Engineer: The target is LptA, a periplasmic lipopolysaccharide transport protein from an unclassified gammaproteobacterium: MSTAEDQVFKYLLFGLLFPVKGSGLESDQWQPIRIQADSAEIIEERGLSIYKGDVSIVQGSLQINAETVEIKSEDRKILEVLALSNVGSKKLARFRQTLSNDGEEIFAEAKKISYMVQEGHLTLNGQAKLEQREDIFSGEMLFYDINRGSVNLESGSPKGRINMTISPKEKL

The starting design is a 71-residue minibinder: DEEAKRKARKQLKFELFNMLFSLNSQIEFLRKILEEGDGGEFSPEAIEEIIELLEEFKEEVEKFLEILEEQ

A model of the two together, with the target as the first chain:
Amino acid sequence: MSTAEDQVFKYLLFGLLFPVKGSGLESDQWQPIRIQADSAEIIEERGLSIYKGDVSIVQGSLQINAETVEIKSEDRKILEVLALSNVGSKKLARFRQTLSNDGEEIFAEAKKISYMVQEGHLTLNGQAKLEQREDIFSGEMLFYDINRGSVNLESGSPKGRINMTISPKEKL
Amino acid sequence: DEEAKRKARKQLKFELFNMLFSLNSQIEFLRKILEEGDGGEFSPEAIEEIIELLEEFKEEVEKFLEILEEQ
């Protein structure tokens, strides 16, 4: 029916039809995805994109930072974001998001963070730490369900321990 | 020069991939709204029309990406 200019115009009009600034905290999924890195390698036949060098991924309130990020996709639909600390590095991968149900913010870090996008699952492996409100969870491996807002404390690691620190101020 | 052209081509492909990731995320969001019946002010028919527009735009981006890869 129309040229590329007409398609861009429709896309811009669509943006005007969803002016949810007053309630724009509801969905990071609607926001554009922005990736910054020093280099990127895209291996389409494997559905794999590899980004290196102070990688930053932002989608609304969702922010992922790591030295290396691997994105697994199918038909260019993101399935998993894998954030990695380089071998021997002391810099940890980081994940931050404001949850849409009550504005609660989470912060996570580990040597390796796996974000399963459709499931809303985080898996933290290696020096794992999760902060939710003022509660701190740490261990070798942590699982977090974004949709339920819950930490899974059942680690399958033979040597893994899960530690919990609950802020005394919240009990007052 | 050839190095600048190669670098510009890689950057453009990177931007097109980011655009495809964003479009797919937006389409998934709208489909979830349709399935949950939680479209608020928008009728299911309006949301379906928006999905069709986003899918058409996605096809145009994919065609452009194919042209770049053939070179």

Where do they meet?

Analyst: The binder's first helix lies against target strand residues, including Ile35, Ile42, Tyr51 and Ile78, and reaches Gln29 and Trp30. Its second helix touches the target's helical Tyr11 and Phe14 and its loop residue Arg76. All structures and binding effects here are computed predictions, not measurements.

Engineer: What does F29R do in the first helix?

Analyst: Computed binding goes down sharply. Binder Phe29 rests against target Ser27, Gln29 and Trp30, whereas the arginine variant has no reliable placement. A flexible, charged side chain probably covers that surface less well than an aromatic ring.

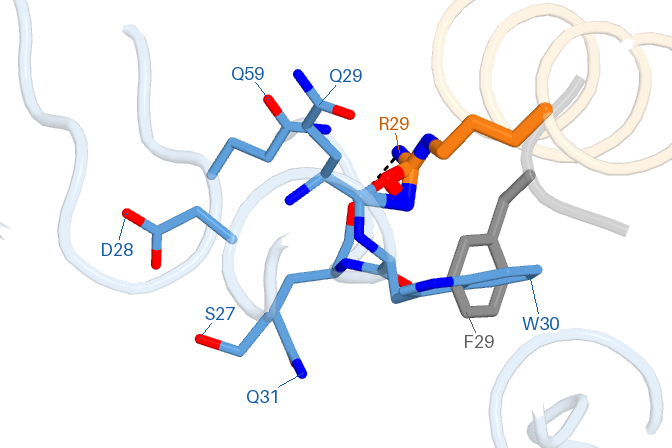
F29R near target Ser27, Gln29 and Trp30, with the old side chain gray, the new one orange and target residues blue. Each close-up shows one of several predicted models, with close polar atoms joined by dashes; the text follows the consensus of the predictions, so the two can differ.

Engineer: And I50V, in the second helix?

Analyst: Computed binding stays about level. Neither side chain touches the target consistently, so removing one carbon seems to cost little, although binder Phe29 loses contact with target Ser27.

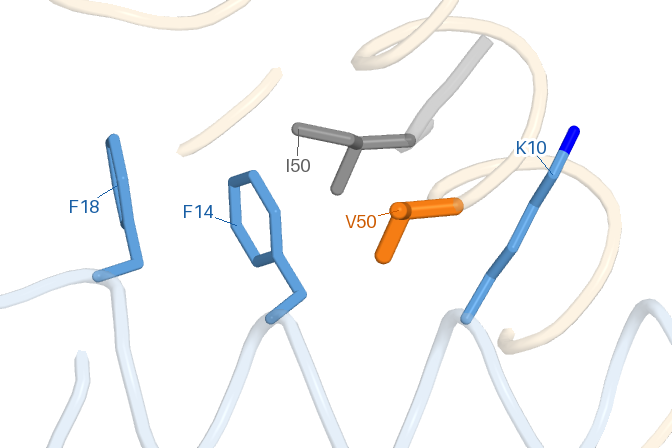
I50V with target Lys10, Phe14 and Phe18.

Engineer: How does S25Y fare?

Analyst: It brings a large fall in computed binding. Binder Ser25 hydrogen-bonds to target Gln29 and Gln59. With tyrosine, the predicted docking is uncertain, perhaps because a bulky ring cannot fit where the small hydroxyl does.

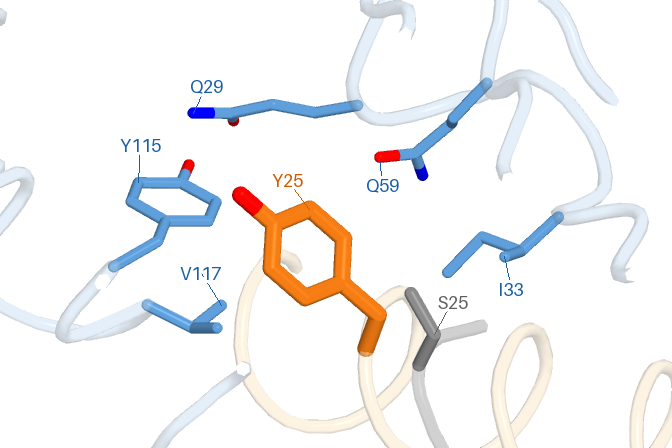
S25Y with target Gln29, Ile33 and Gln59.

Engineer: What about S22F?

Analyst: Computed binding goes far down. Binder Ser22 hydrogen-bonds to the backbone of target Ile33, and the variant finds no dependable position. Phenylalanine lacks the hydroxyl and likely crowds that backbone.

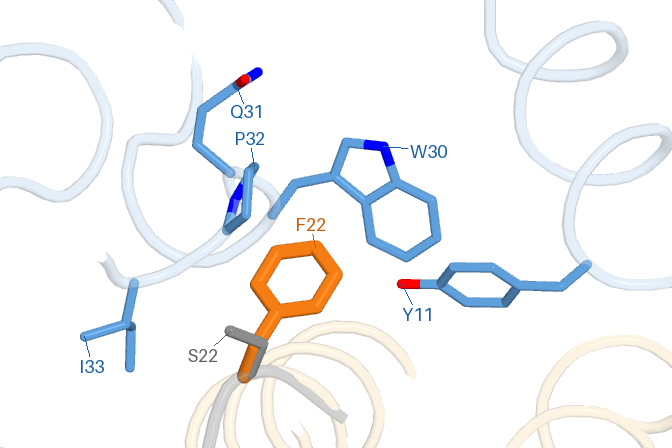
S22F, laid onto the earlier design's pose, with target Gln31, Pro32 and Ile33.

Engineer: What follows from Q26E?

Analyst: A steep drop in computed binding. Binder Gln26 lies against target Trp30 and hydrogen-bonds to its backbone; the glutamate variant cannot be placed with confidence. Glutamate has a similar shape but cannot donate a side-chain hydrogen bond, and burying its charge may be costly.

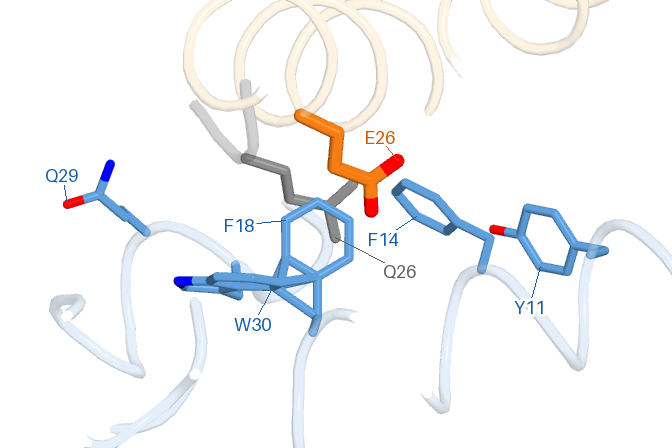
Q26E with target Tyr11, Gln29 and Trp30.

Engineer: What does K58R do in the second helix?

Analyst: Computed binding goes up, making this the current lead. Binder Lys58 has no lasting target contact, while Arg58 packs against target Arg76. Flat guanidinium groups can stack despite their like charges, which may help here. Binder Asn18 also gains a hydrogen bond to the target's Ile35 backbone. Meanwhile, binder Leu20 and Phe21 lose contact with Arg76, and binder Asn24 loses its bond to the target's Asp75 backbone.

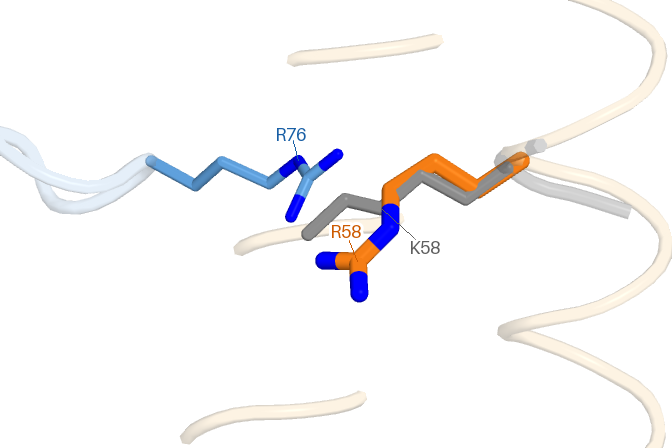
K58R with target Arg76.

Engineer: With Arg58 in place, what about N24S?

Analyst: Computed binding goes down, so asparagine stays. Binder Asn24 leans on target Arg76, while serine hydrogen-bonds to that residue's backbone instead. Binder Phe17 and Phe29 also lose contact with target Glu44 and Leu25, respectively. The new bond apparently does not make up for the lost packing.

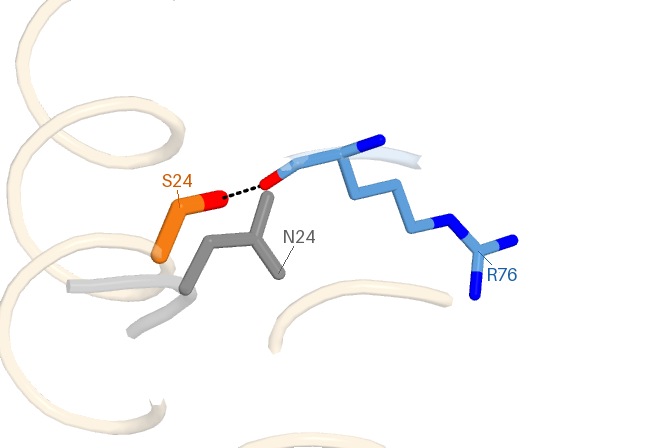
N24S with target Arg76.

Engineer: How about N18Q, in the first helix?

Analyst: This replacement raises computed binding and joins Arg58 in the current lead. Binder Gln18 keeps the hydrogen bond to the target's Ile35 backbone and now also packs against that residue. The extra methylene plausibly adds contact while preserving the amide. Binder Lys32 gains a hydrogen bond to target Gln29 as well.

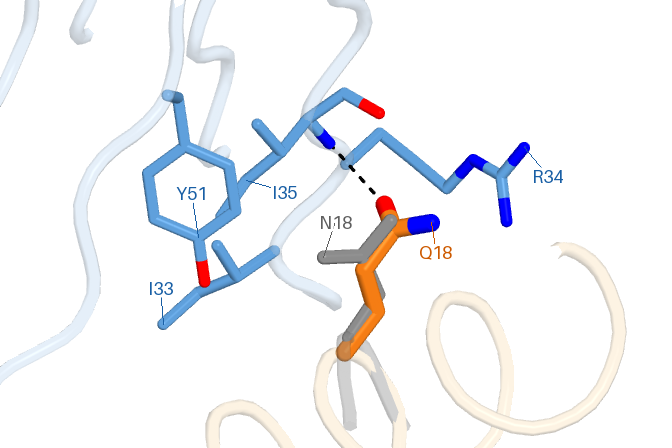
N18Q with target Ile33, Arg34 and Ile35.

Engineer: What happens with F21L+F42Y, in the first helix and the loop?

Analyst: Up goes computed binding, and both replacements enter the current lead. Binder Phe21 touches target Ile33, Ile35, Ile71 and Ile78, while leucine keeps only Ile78. Binder Tyr42 meets target Phe18 just as phenylalanine does. Elsewhere, binder Phe17 picks up target Ser49, and binder Leu54 picks up target Trp30. The smaller leucine might let the helices settle better, but neither replacement can be credited separately.

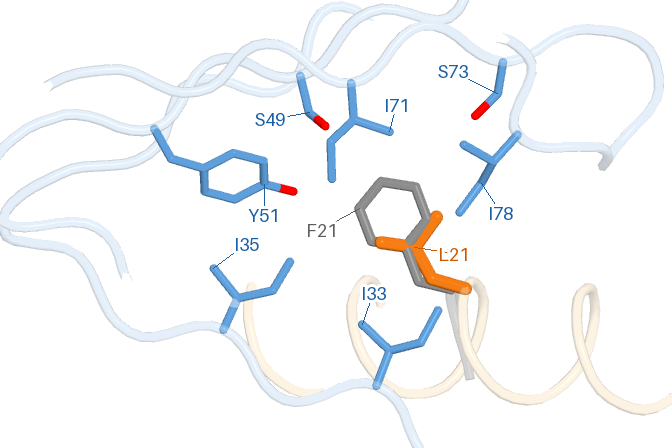
F21L with target Ile33, Ile35, Ile71 and Ile78.

Engineer: And F17H+S22T?

Analyst: Computed binding hardly moves, so the current lead stands. Binder His17 keeps the contact with target Ile42, gives up Ser49 and hydrogen-bonds to Tyr51. Binder Thr22, like serine, touches target Pro32 and bonds to the Ile33 backbone.

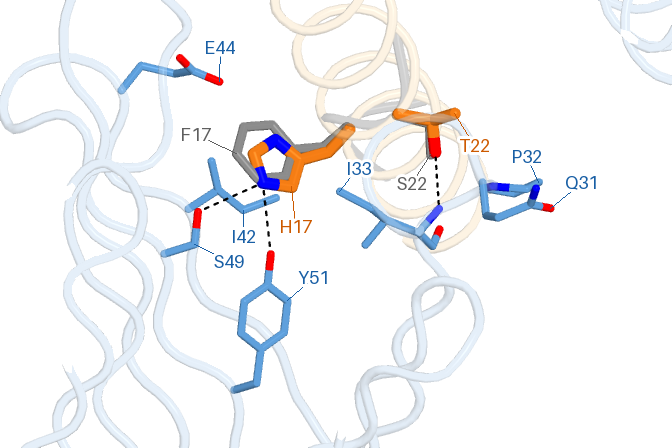
F17H+S22T with target Pro32, Ile33, Ile42, Ser49 and Tyr51.

Engineer: What does F17H do alone?

Analyst: It leaves computed binding about the same and is not kept. Binder His17 again holds target Ile42 and loses Ser49, this time without the Tyr51 bond, while binder Met19 gains contact with target Tyr11. Either flat ring seems able to cover Ile42.

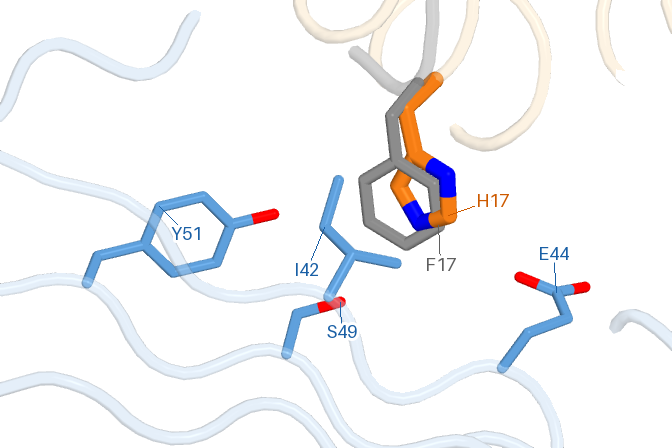
F17H with target Ile42, Ser49 and Tyr51.

Engineer: What about K13M, in the first helix?

Analyst: There is no real change in computed binding, and lysine stays. Neither side chain engages the target steadily, so the added hydrophobicity probably has nothing to act on. Binder Gln18 loses contact with target Arg34, at no evident cost.

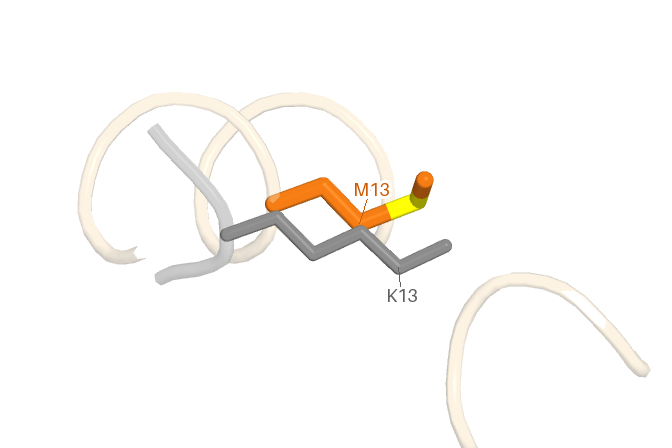
K13M, with no target residue close enough to be drawn.

Engineer: How does F57K+L65Y fare in the second helix?

Analyst: Computed binding goes down, and the current lead is unchanged. Binder Phe57 covers target Gln7, Val8 and Tyr11, but lysine only grazes Tyr11. Binder Tyr65 packs against and hydrogen-bonds to target Glu44, where leucine has no stable contact. The binder shifts, with its Tyr42 and Ile50 leaving target Phe18 and its Gln18 leaving target Arg34. Losing the Phe57 ring is a plausible cause, though the pair cannot be separated.

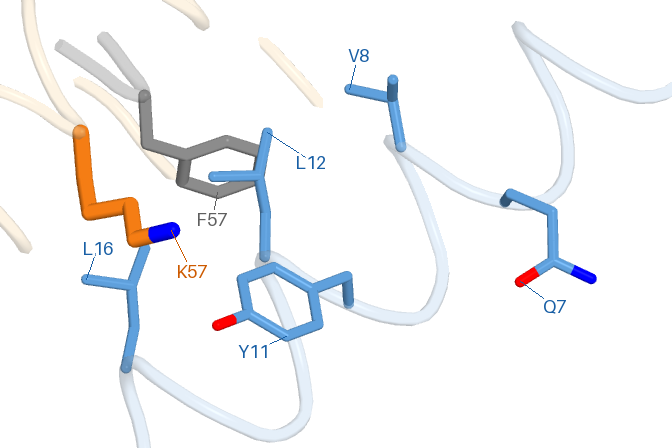
F57K with target Gln7, Val8 and Tyr11.

Engineer: What comes of F17H+F29Y?

Analyst: Computed binding holds roughly steady, so neither is adopted. Binder Tyr29 preserves the contacts with target Ser27, Gln29 and Trp30, which, set beside the arginine result, suggests the ring is what matters. Binder His17 keeps target Ile42 but not Ser49, and binder Gln18 loses target Arg34.

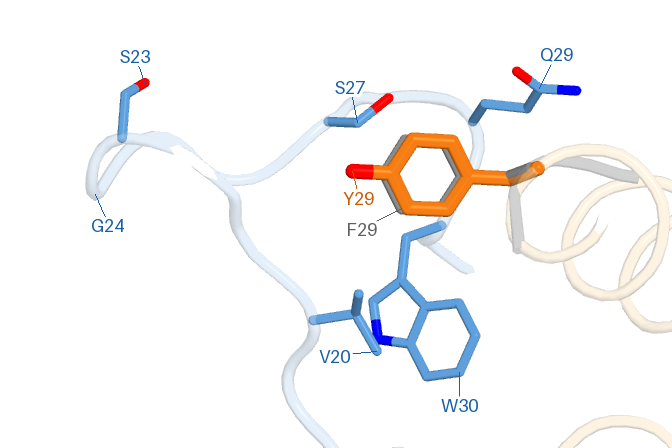
F29Y with target Ser27, Gln29 and Trp30.

Engineer: And S22T alone?

Analyst: Computed binding is essentially unchanged, and serine remains. Binder Thr22 retains the contact with target Pro32 and the bond to the Ile33 backbone, so there appears to be room for an extra methyl. Binder Glu41 gains contact with target Lys21, while binder Gln18 loses target Arg34.

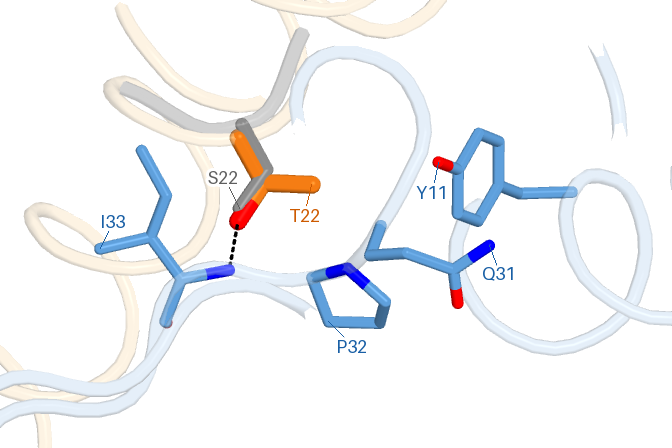
S22T with target Pro32 and Ile33.

Engineer: Which design comes out best overall?

Analyst: The one carrying N18Q+F21L+F42Y+K58R, with computed binding far above the start and a confidently predicted interface: DEEAKRKARKQLKFELFQMLLSLNSQIEFLRKILEEGDGGEYSPEAIEEIIELLEEFREEVEKFLEILEEQ

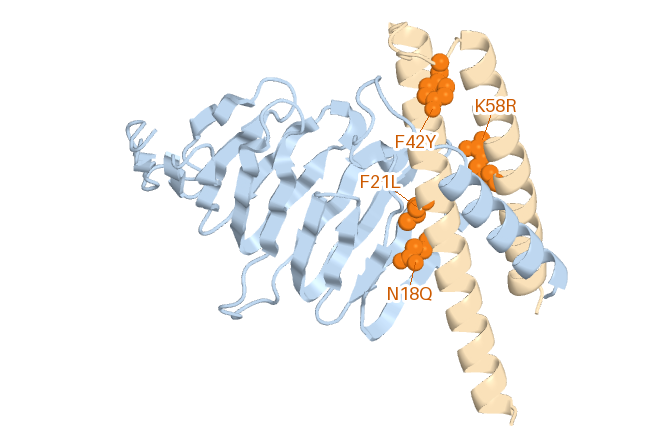
The final complex, with the target pale blue, the binder pale orange and side chains that differ from the start as orange spheres.

Engineer: So what does this target want from a binder?

Analyst: The predictions favor a first helix that combines hydrogen bonds with close packing. That means glutamine at binder position 18 against target Ile35, serine or threonine at 22 by Ile33, serine at 25 by Gln29 and Gln59, and glutamine at 26 by Trp30. They favor an aromatic ring at binder position 29, and accept phenylalanine or histidine at 17. Beside target Arg76, they prefer binder Asn24 and Arg58.

Binder Leu21 and Tyr42 are supported only as a pair. Binder Phe14 on the target's strands and Phe57 on its Tyr11 helix supply further packing, though neither is varied alone. The predictions argue against bulky rings at binder positions 22 and 25, glutamate at 26, arginine at 29, serine at 24, and Lys57 combined with Tyr65.